Q: What surface of the target does this nanobody cover?

A: It lies across a patch of strands and loops, with a short helical stretch, on a bacterial cupin type-2 domain-containing protein. Nothing here is measured: the structures and the outcomes are all predictions.

Q: The target sequence is: MATAELVRWDTVPLETVNPMMQRRIITGELMTLARIWFKDGFLVPRHSHHNEQITQVVAGVMRFSFGADGADVRDVGPGEVVVIPANLPHEALCIGDVEEIDMWAPRRDDWLNKSDTYLRG

The starting nanobody is: EVQLLESGGGEVQPGGSLRLSCAASGFTSDVLFTSWYRQAPGKQREWVSTIAILDRTHYAESVKGRFTISRDNAKNTLYLQMSSLRAEDTAVYYCARIVFVPGSSDGYYVKIVWGQGTLVTVKP

Folding the sequences together gives this model.
């Protein structure tokens, strides 16, 4: 029988992915929820994934470039939320230190299995 | 293939200064950021400093205010200006480039390219 699970963020391991990126990840059966911290000047490289993504910026600014040609540029700042459809190519430049809350459906199996080489070195 | 070659290491008295250089050769892919790391004898390699897009700079707390990272894109060279050196700064210093590499249909993945290291010794 499935039951609810209460999780405190401070019990979730803080992972240093690279010198400019840290995250805490909670993975359910269907979704992934993450808190992510980026340092000023980090570029999340252009990529796509089958997951729909919702990103809330808590601090700093994420400059997203969307689409195959990157022509759709949006700055997402504190209190703003962007919904990124499945398979839409995107990249993001961090302007200032960024804290964000992200969620994906279906869940990010690549993060669960640590096969997310586009972020790791 | 990118190759990184550090230089500028040597012996120095406490309080002294050194300037490390890291020259890149070969064709380069797009670069996410470049960093300095160091490894003291018997210790793990530790991050020192990073210079990223738009020349944004970041420093480990232990070196903040004493070290300055910079680069000269025309010379494809990364620098670390070290001042107020202390005995605990003794280490082999490595430069590292984090670059985009074309991947599968999901776009790019990143790769870290390491230099060979240059020894800095701060006398007791």

Numbering runs sequentially along each chain, not by an antibody scheme. Each step mutates the incumbent, the best design so far. What does Phe33→Trp in CDR1 do?

A: Predicted affinity is far lower. Phe33 nestles against the target's Asn18, Pro19, Met20 and Phe42. The larger indole may not fit there, though the variant has no reliable modelled pose to show this. Phenylalanine stays.

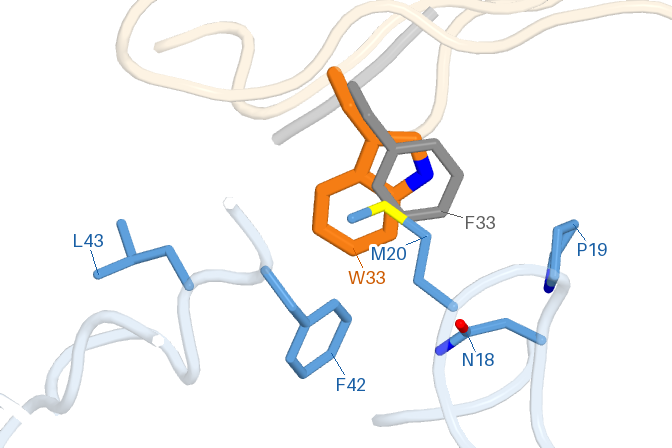
Phe33→Trp, with the old side chain gray, the new one orange, and target residues including Pro19, Met20 and Phe42 blue. These views use one predicted model apiece and draw its polar contacts as dashes; some don't hold up in repeat predictions, and the text doesn't count them.

Q: What about Ile112→Tyr in CDR3?

A: It is predicted to be harmless, with no gain, so the incumbent stands. Isoleucine rests on the target's Gly121, whereas tyrosine only grazes its Asn18 and Arg120. The Gly121 contact seems dispensable.

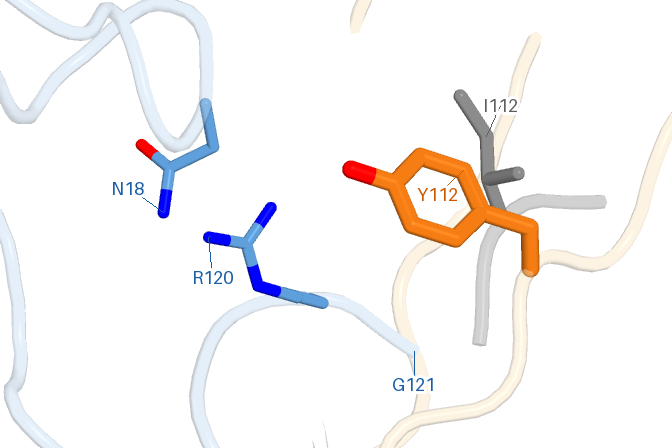
Ile112→Tyr beside target Asn18, Arg120 and Gly121.

Q: And Asp106→His, in the same loop?

A: By the model, this variant is far less likely to bind, and it is dropped. Asp106 only brushes the target's Ser48, and the histidine variant cannot be placed with confidence. The contacts do not explain so large a loss.

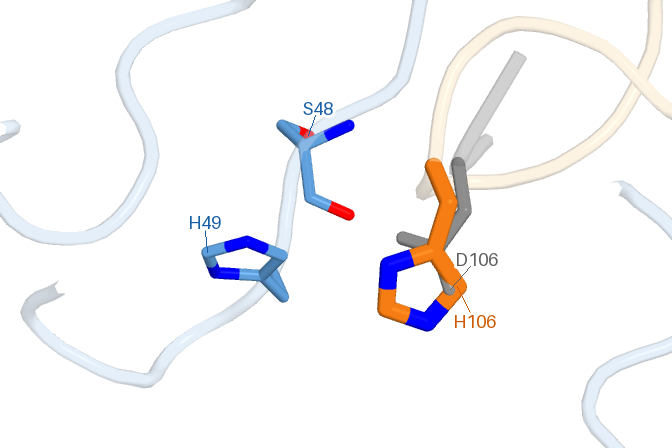
Asp106→His with target Ser48 and His49.

Q: How does Tyr109→Glu in CDR3 fare?

A: Predicted affinity is about the same, and tyrosine remains. Its ring lies against Thr117 in the target's helical stretch, which glutamate hardly reaches, so that packing probably adds little.

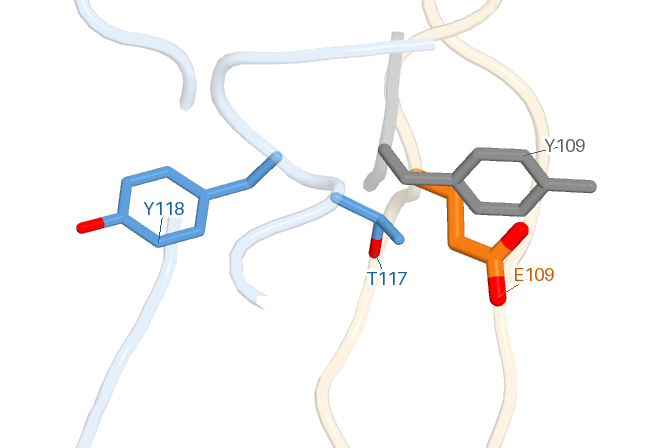
Tyr109→Glu near target Thr117 and Tyr118.

Q: What happens with His58→Tyr in CDR2?

A: It is predicted to impair binding severely. His58 sits against the target's Lys39 and Asp40 and hydrogen-bonds to the Asp40 backbone. The longer tyrosine may be unable to reproduce that geometry, but its pose is too uncertain to tell. Histidine is retained.

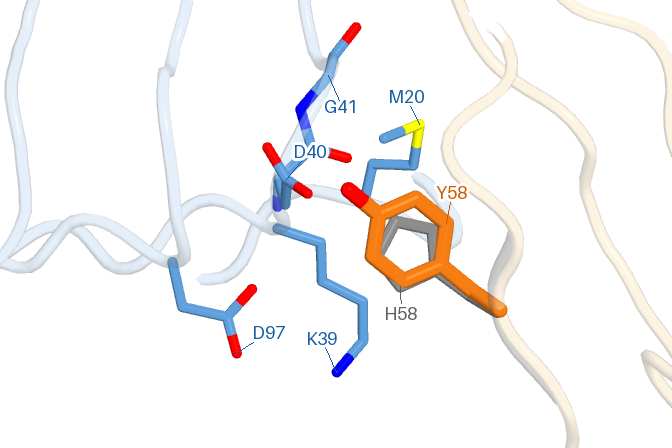
His58→Tyr laid onto the earlier design's pose, with target Lys39, Asp40 and Gly41.

Q: What does Phe100→Val in CDR3 do?

A: Predicted affinity is higher, and this variant becomes the incumbent. Phenylalanine contacts the target's Leu43 and Pro45, while valine keeps only Pro45. A compact hydrophobic group may sit more comfortably here, although the contacts alone do not account for the gain.

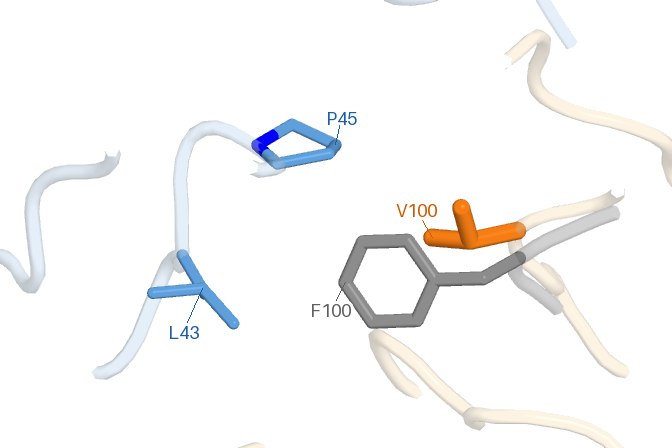
Phe100→Val next to target Leu43 and Pro45.

Q: And Asp30→Arg in CDR1?

A: The mutation is predicted to be helpful and is carried forward with Val100. Aspartate has no stable contact with the target, whereas arginine forms a salt bridge to Glu91 on a target strand. Its longer reach and positive charge probably explain the benefit.

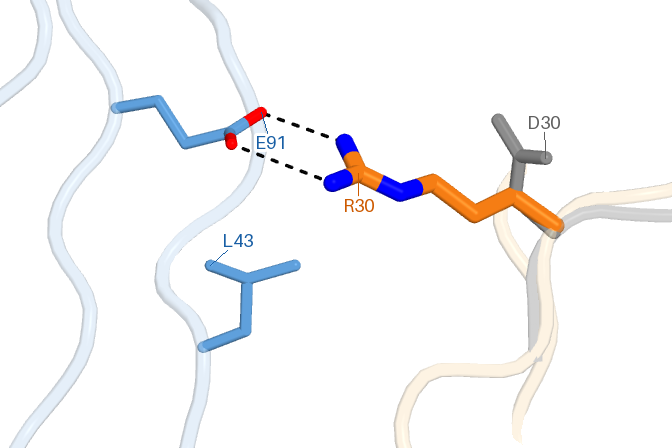
Asp30→Arg with target Leu43 and Glu91.

Q: What comes of Ile98→Phe in CDR3?

A: This design is more likely to bind, by the model, so Phe98 joins the incumbent. Isoleucine makes no lasting contact, but phenylalanine reaches the target's Pro19. Aromatic rings pack well against proline, a plausible source of the gain. Meanwhile, the binder's Ile53 shifts its packing from target Gly41 to Leu43.

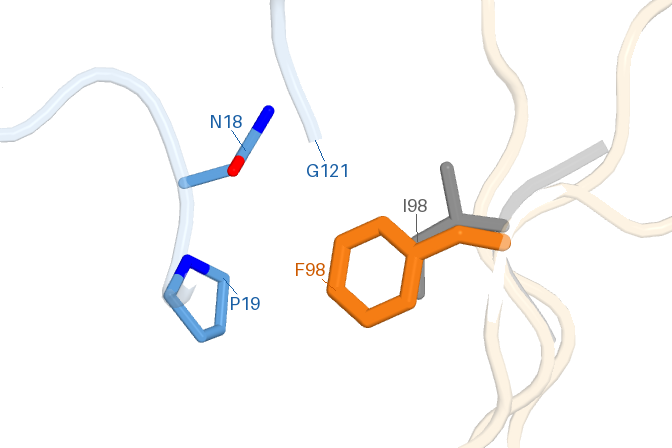
Ile98→Phe alongside target Asn18, Pro19 and Gly121.

Q: How about Tyr109→Asn?

A: It is predicted to be harmless, and the incumbent is unchanged. A hydrogen bond to the target's Thr117 replaces the ring's packing on that residue. Together with the glutamate result, this suggests a tolerant position.

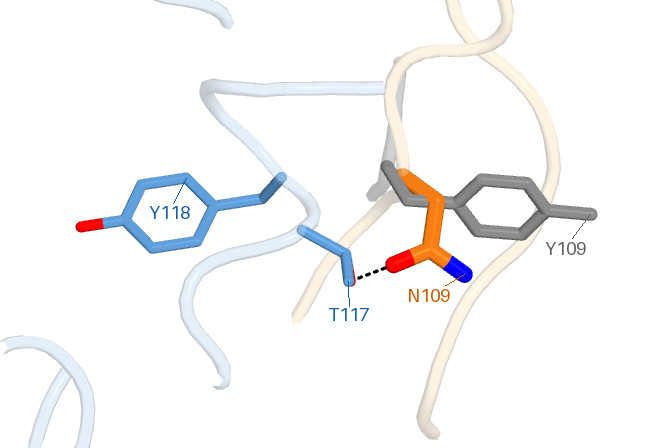
Tyr109→Asn beside target Thr117 and Tyr118.

Q: What does Val110→Asp in CDR3 change?

A: Predicted affinity hardly moves, so valine stays. Val110 makes a backbone-to-backbone hydrogen bond with the target's Thr117 and leans on its Arg120. Aspartate merely skims target Tyr118, and the binder's Tyr108 loses contact with target His47. These losses apparently cost little.

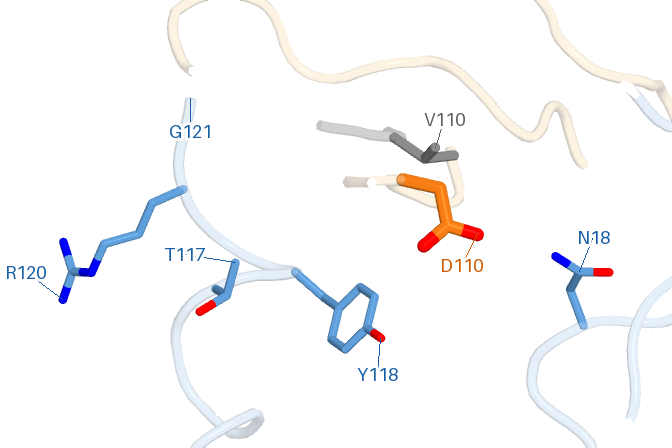
Val110→Asp with target Thr117, Tyr118 and Arg120.

Q: And Val110→Thr?

A: By the model, it is about as likely to bind as the incumbent, which stands. Threonine holds none of valine's contacts. The binder's Tyr108 trades target Pro45 and His47 for Met21, while the binder's Asp106 gains packing and a hydrogen bond with target Trp111. CDR3 may compensate by settling differently.

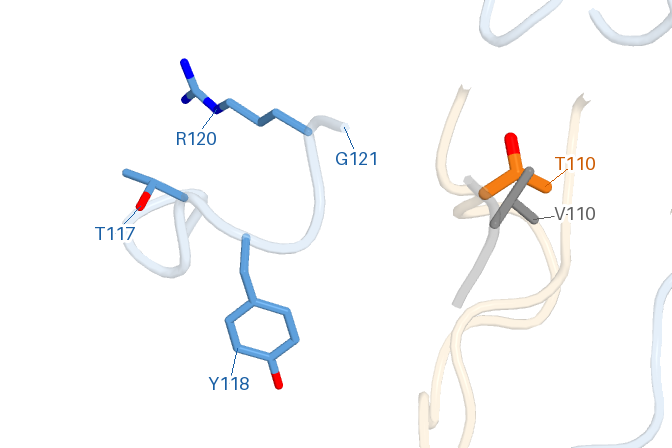
Val110→Thr near target Thr117, Tyr118, Arg120 and Gly121.

Q: What is the effect of Phe33→Lys?

A: It is predicted to be very harmful and is not kept. No dependable pose emerges, but lysine would bring a charge to the largely nonpolar patch of target Pro19, Met20 and Phe42. Since tryptophan also fares badly, this site seems to need both phenylalanine's size and its hydrophobicity.

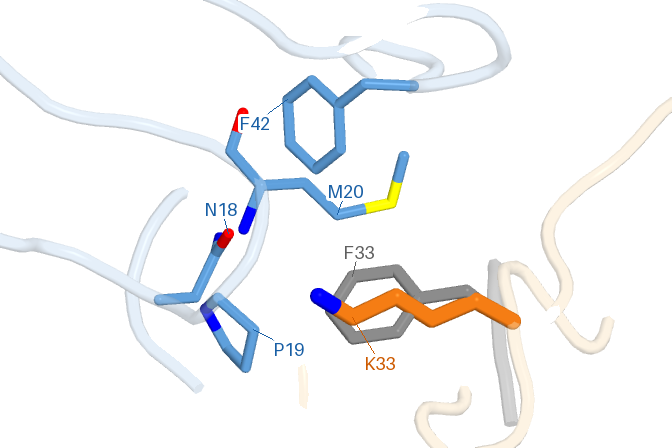
Phe33→Lys laid onto the earlier design's pose, with target Asn18, Pro19, Met20 and Phe42.

Q: How does Thr50→Met in CDR2 turn out?

A: Predicted affinity is much lower, so threonine remains. Thr50 touches the target's Met20. Methionine adds target Pro19, and binder Val110 gains target Tyr118, but binder Ile53 comes away from target Leu43. The extra bulk may push CDR2 out of place, outweighing the added contacts.

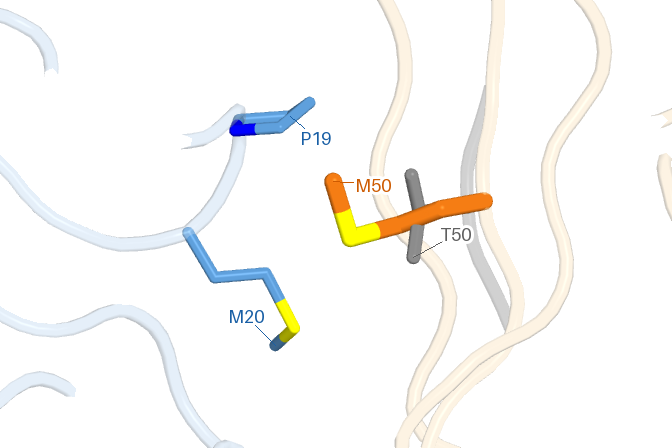
Thr50→Met next to target Pro19 and Met20.

Q: What about Arg56→Gly, also in CDR2?

A: The model makes this variant far less likely to bind, and it is set aside. Arg56 lies along the target's Asp40 and Gly41 and forms a salt bridge with Asp40. Glycine, lacking a side chain, scarcely meets that aspartate. The disruption seems to spread, as binder Ile53 loses target Leu43, and binder Tyr108 loses target Pro45 and His47.

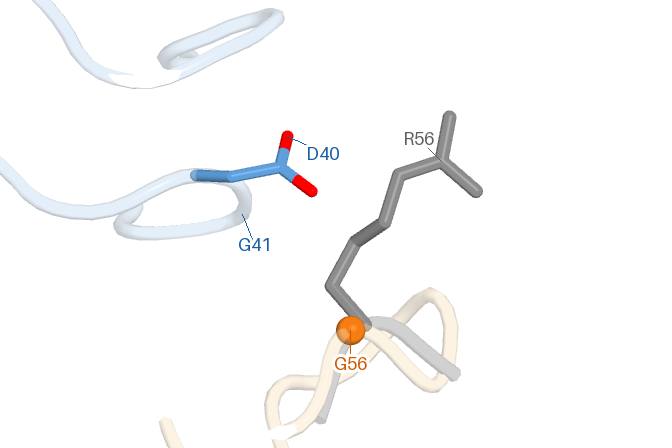
Arg56→Gly beside target Asp40 and Gly41.

Q: And Ile112→Asp?

A: It is predicted to impair binding greatly, so isoleucine stays. In this incumbent, Ile112 only grazes the target's Gly121, as does aspartate. Binder Val110 gains target Tyr118, and binder Tyr108 loses target Pro45 and His47, but that same loss is tolerated with Val110→Thr, so the contacts give no clear explanation. Since tyrosine is acceptable here in the starting design, the negative charge or the loss of nonpolar bulk may be responsible.

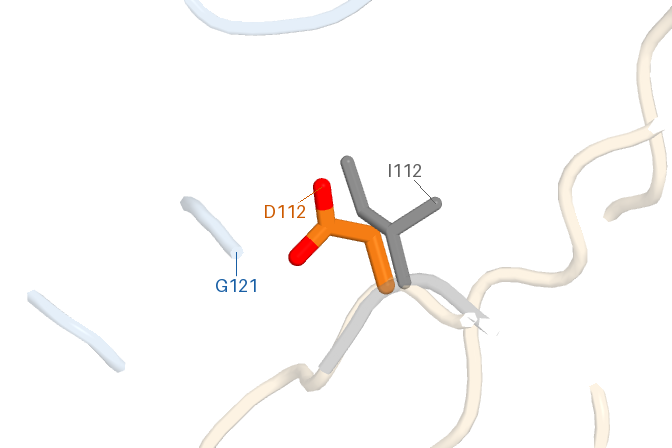
Ile112→Asp with target Gly121.

Q: What does Arg56→Phe do?

A: Predicted affinity is far lower, and arginine is retained. Phenylalanine still covers the target's Asp40 and Gly41 but cannot form the salt bridge. Binder Ile53 again loses target Leu43, while binder Val110 gains target Tyr118. Taken with glycine, this suggests that packing alone cannot replace the charge pairing.

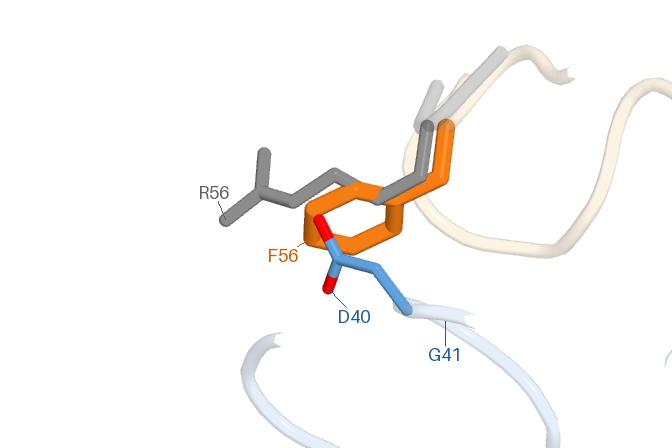
Arg56→Phe near target Asp40 and Gly41.

Q: Which design is best overall?

A: The one carrying Asp30→Arg + Ile98→Phe + Phe100→Val. Its predicted affinity is far higher than the starting design's, and its interface is modelled with confidence. Its sequence is: EVQLLESGGGEVQPGGSLRLSCAASGFTSRVLFTSWYRQAPGKQREWVSTIAILDRTHYAESVKGRFTISRDNAKNTLYLQMSSLRAEDTAVYYCARFVVVPGSSDGYYVKIVWGQGTLVTVKP

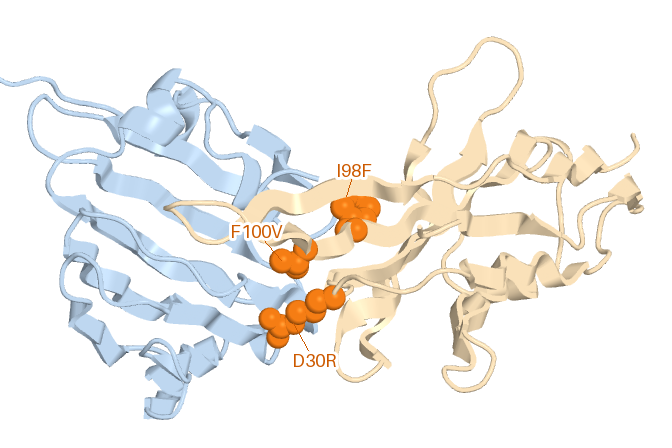
The final complex, with the target pale blue, the binder pale orange, and the side chains that differ from the start as orange spheres.

Q: So what does this target want from a binder?

A: The predictions favor a closely fitted hydrophobic center supported by salt bridges. On the binder, that means phenylalanine at 33 against target Pro19, Met20 and Phe42, another at 98 against Pro19, and a compact valine at 100 against Pro45. The binder's Leu32, Trp47, Ala52 and Ile53 add nonpolar packing, though no step tests them. Arginines at binder positions 30 and 56 pair with target Glu91 and Asp40, respectively, and binder His58 hydrogen-bonds to the Asp40 backbone.

Binder positions 109 and 110 tolerate the polar replacements tried. The predictions disfavor a larger ring or a charge at 33, extra bulk at 50, losing arginine at 56, and tyrosine at 58. They also disfavor histidine at 106 and aspartate at 112, even though those positions make little direct contact with the target.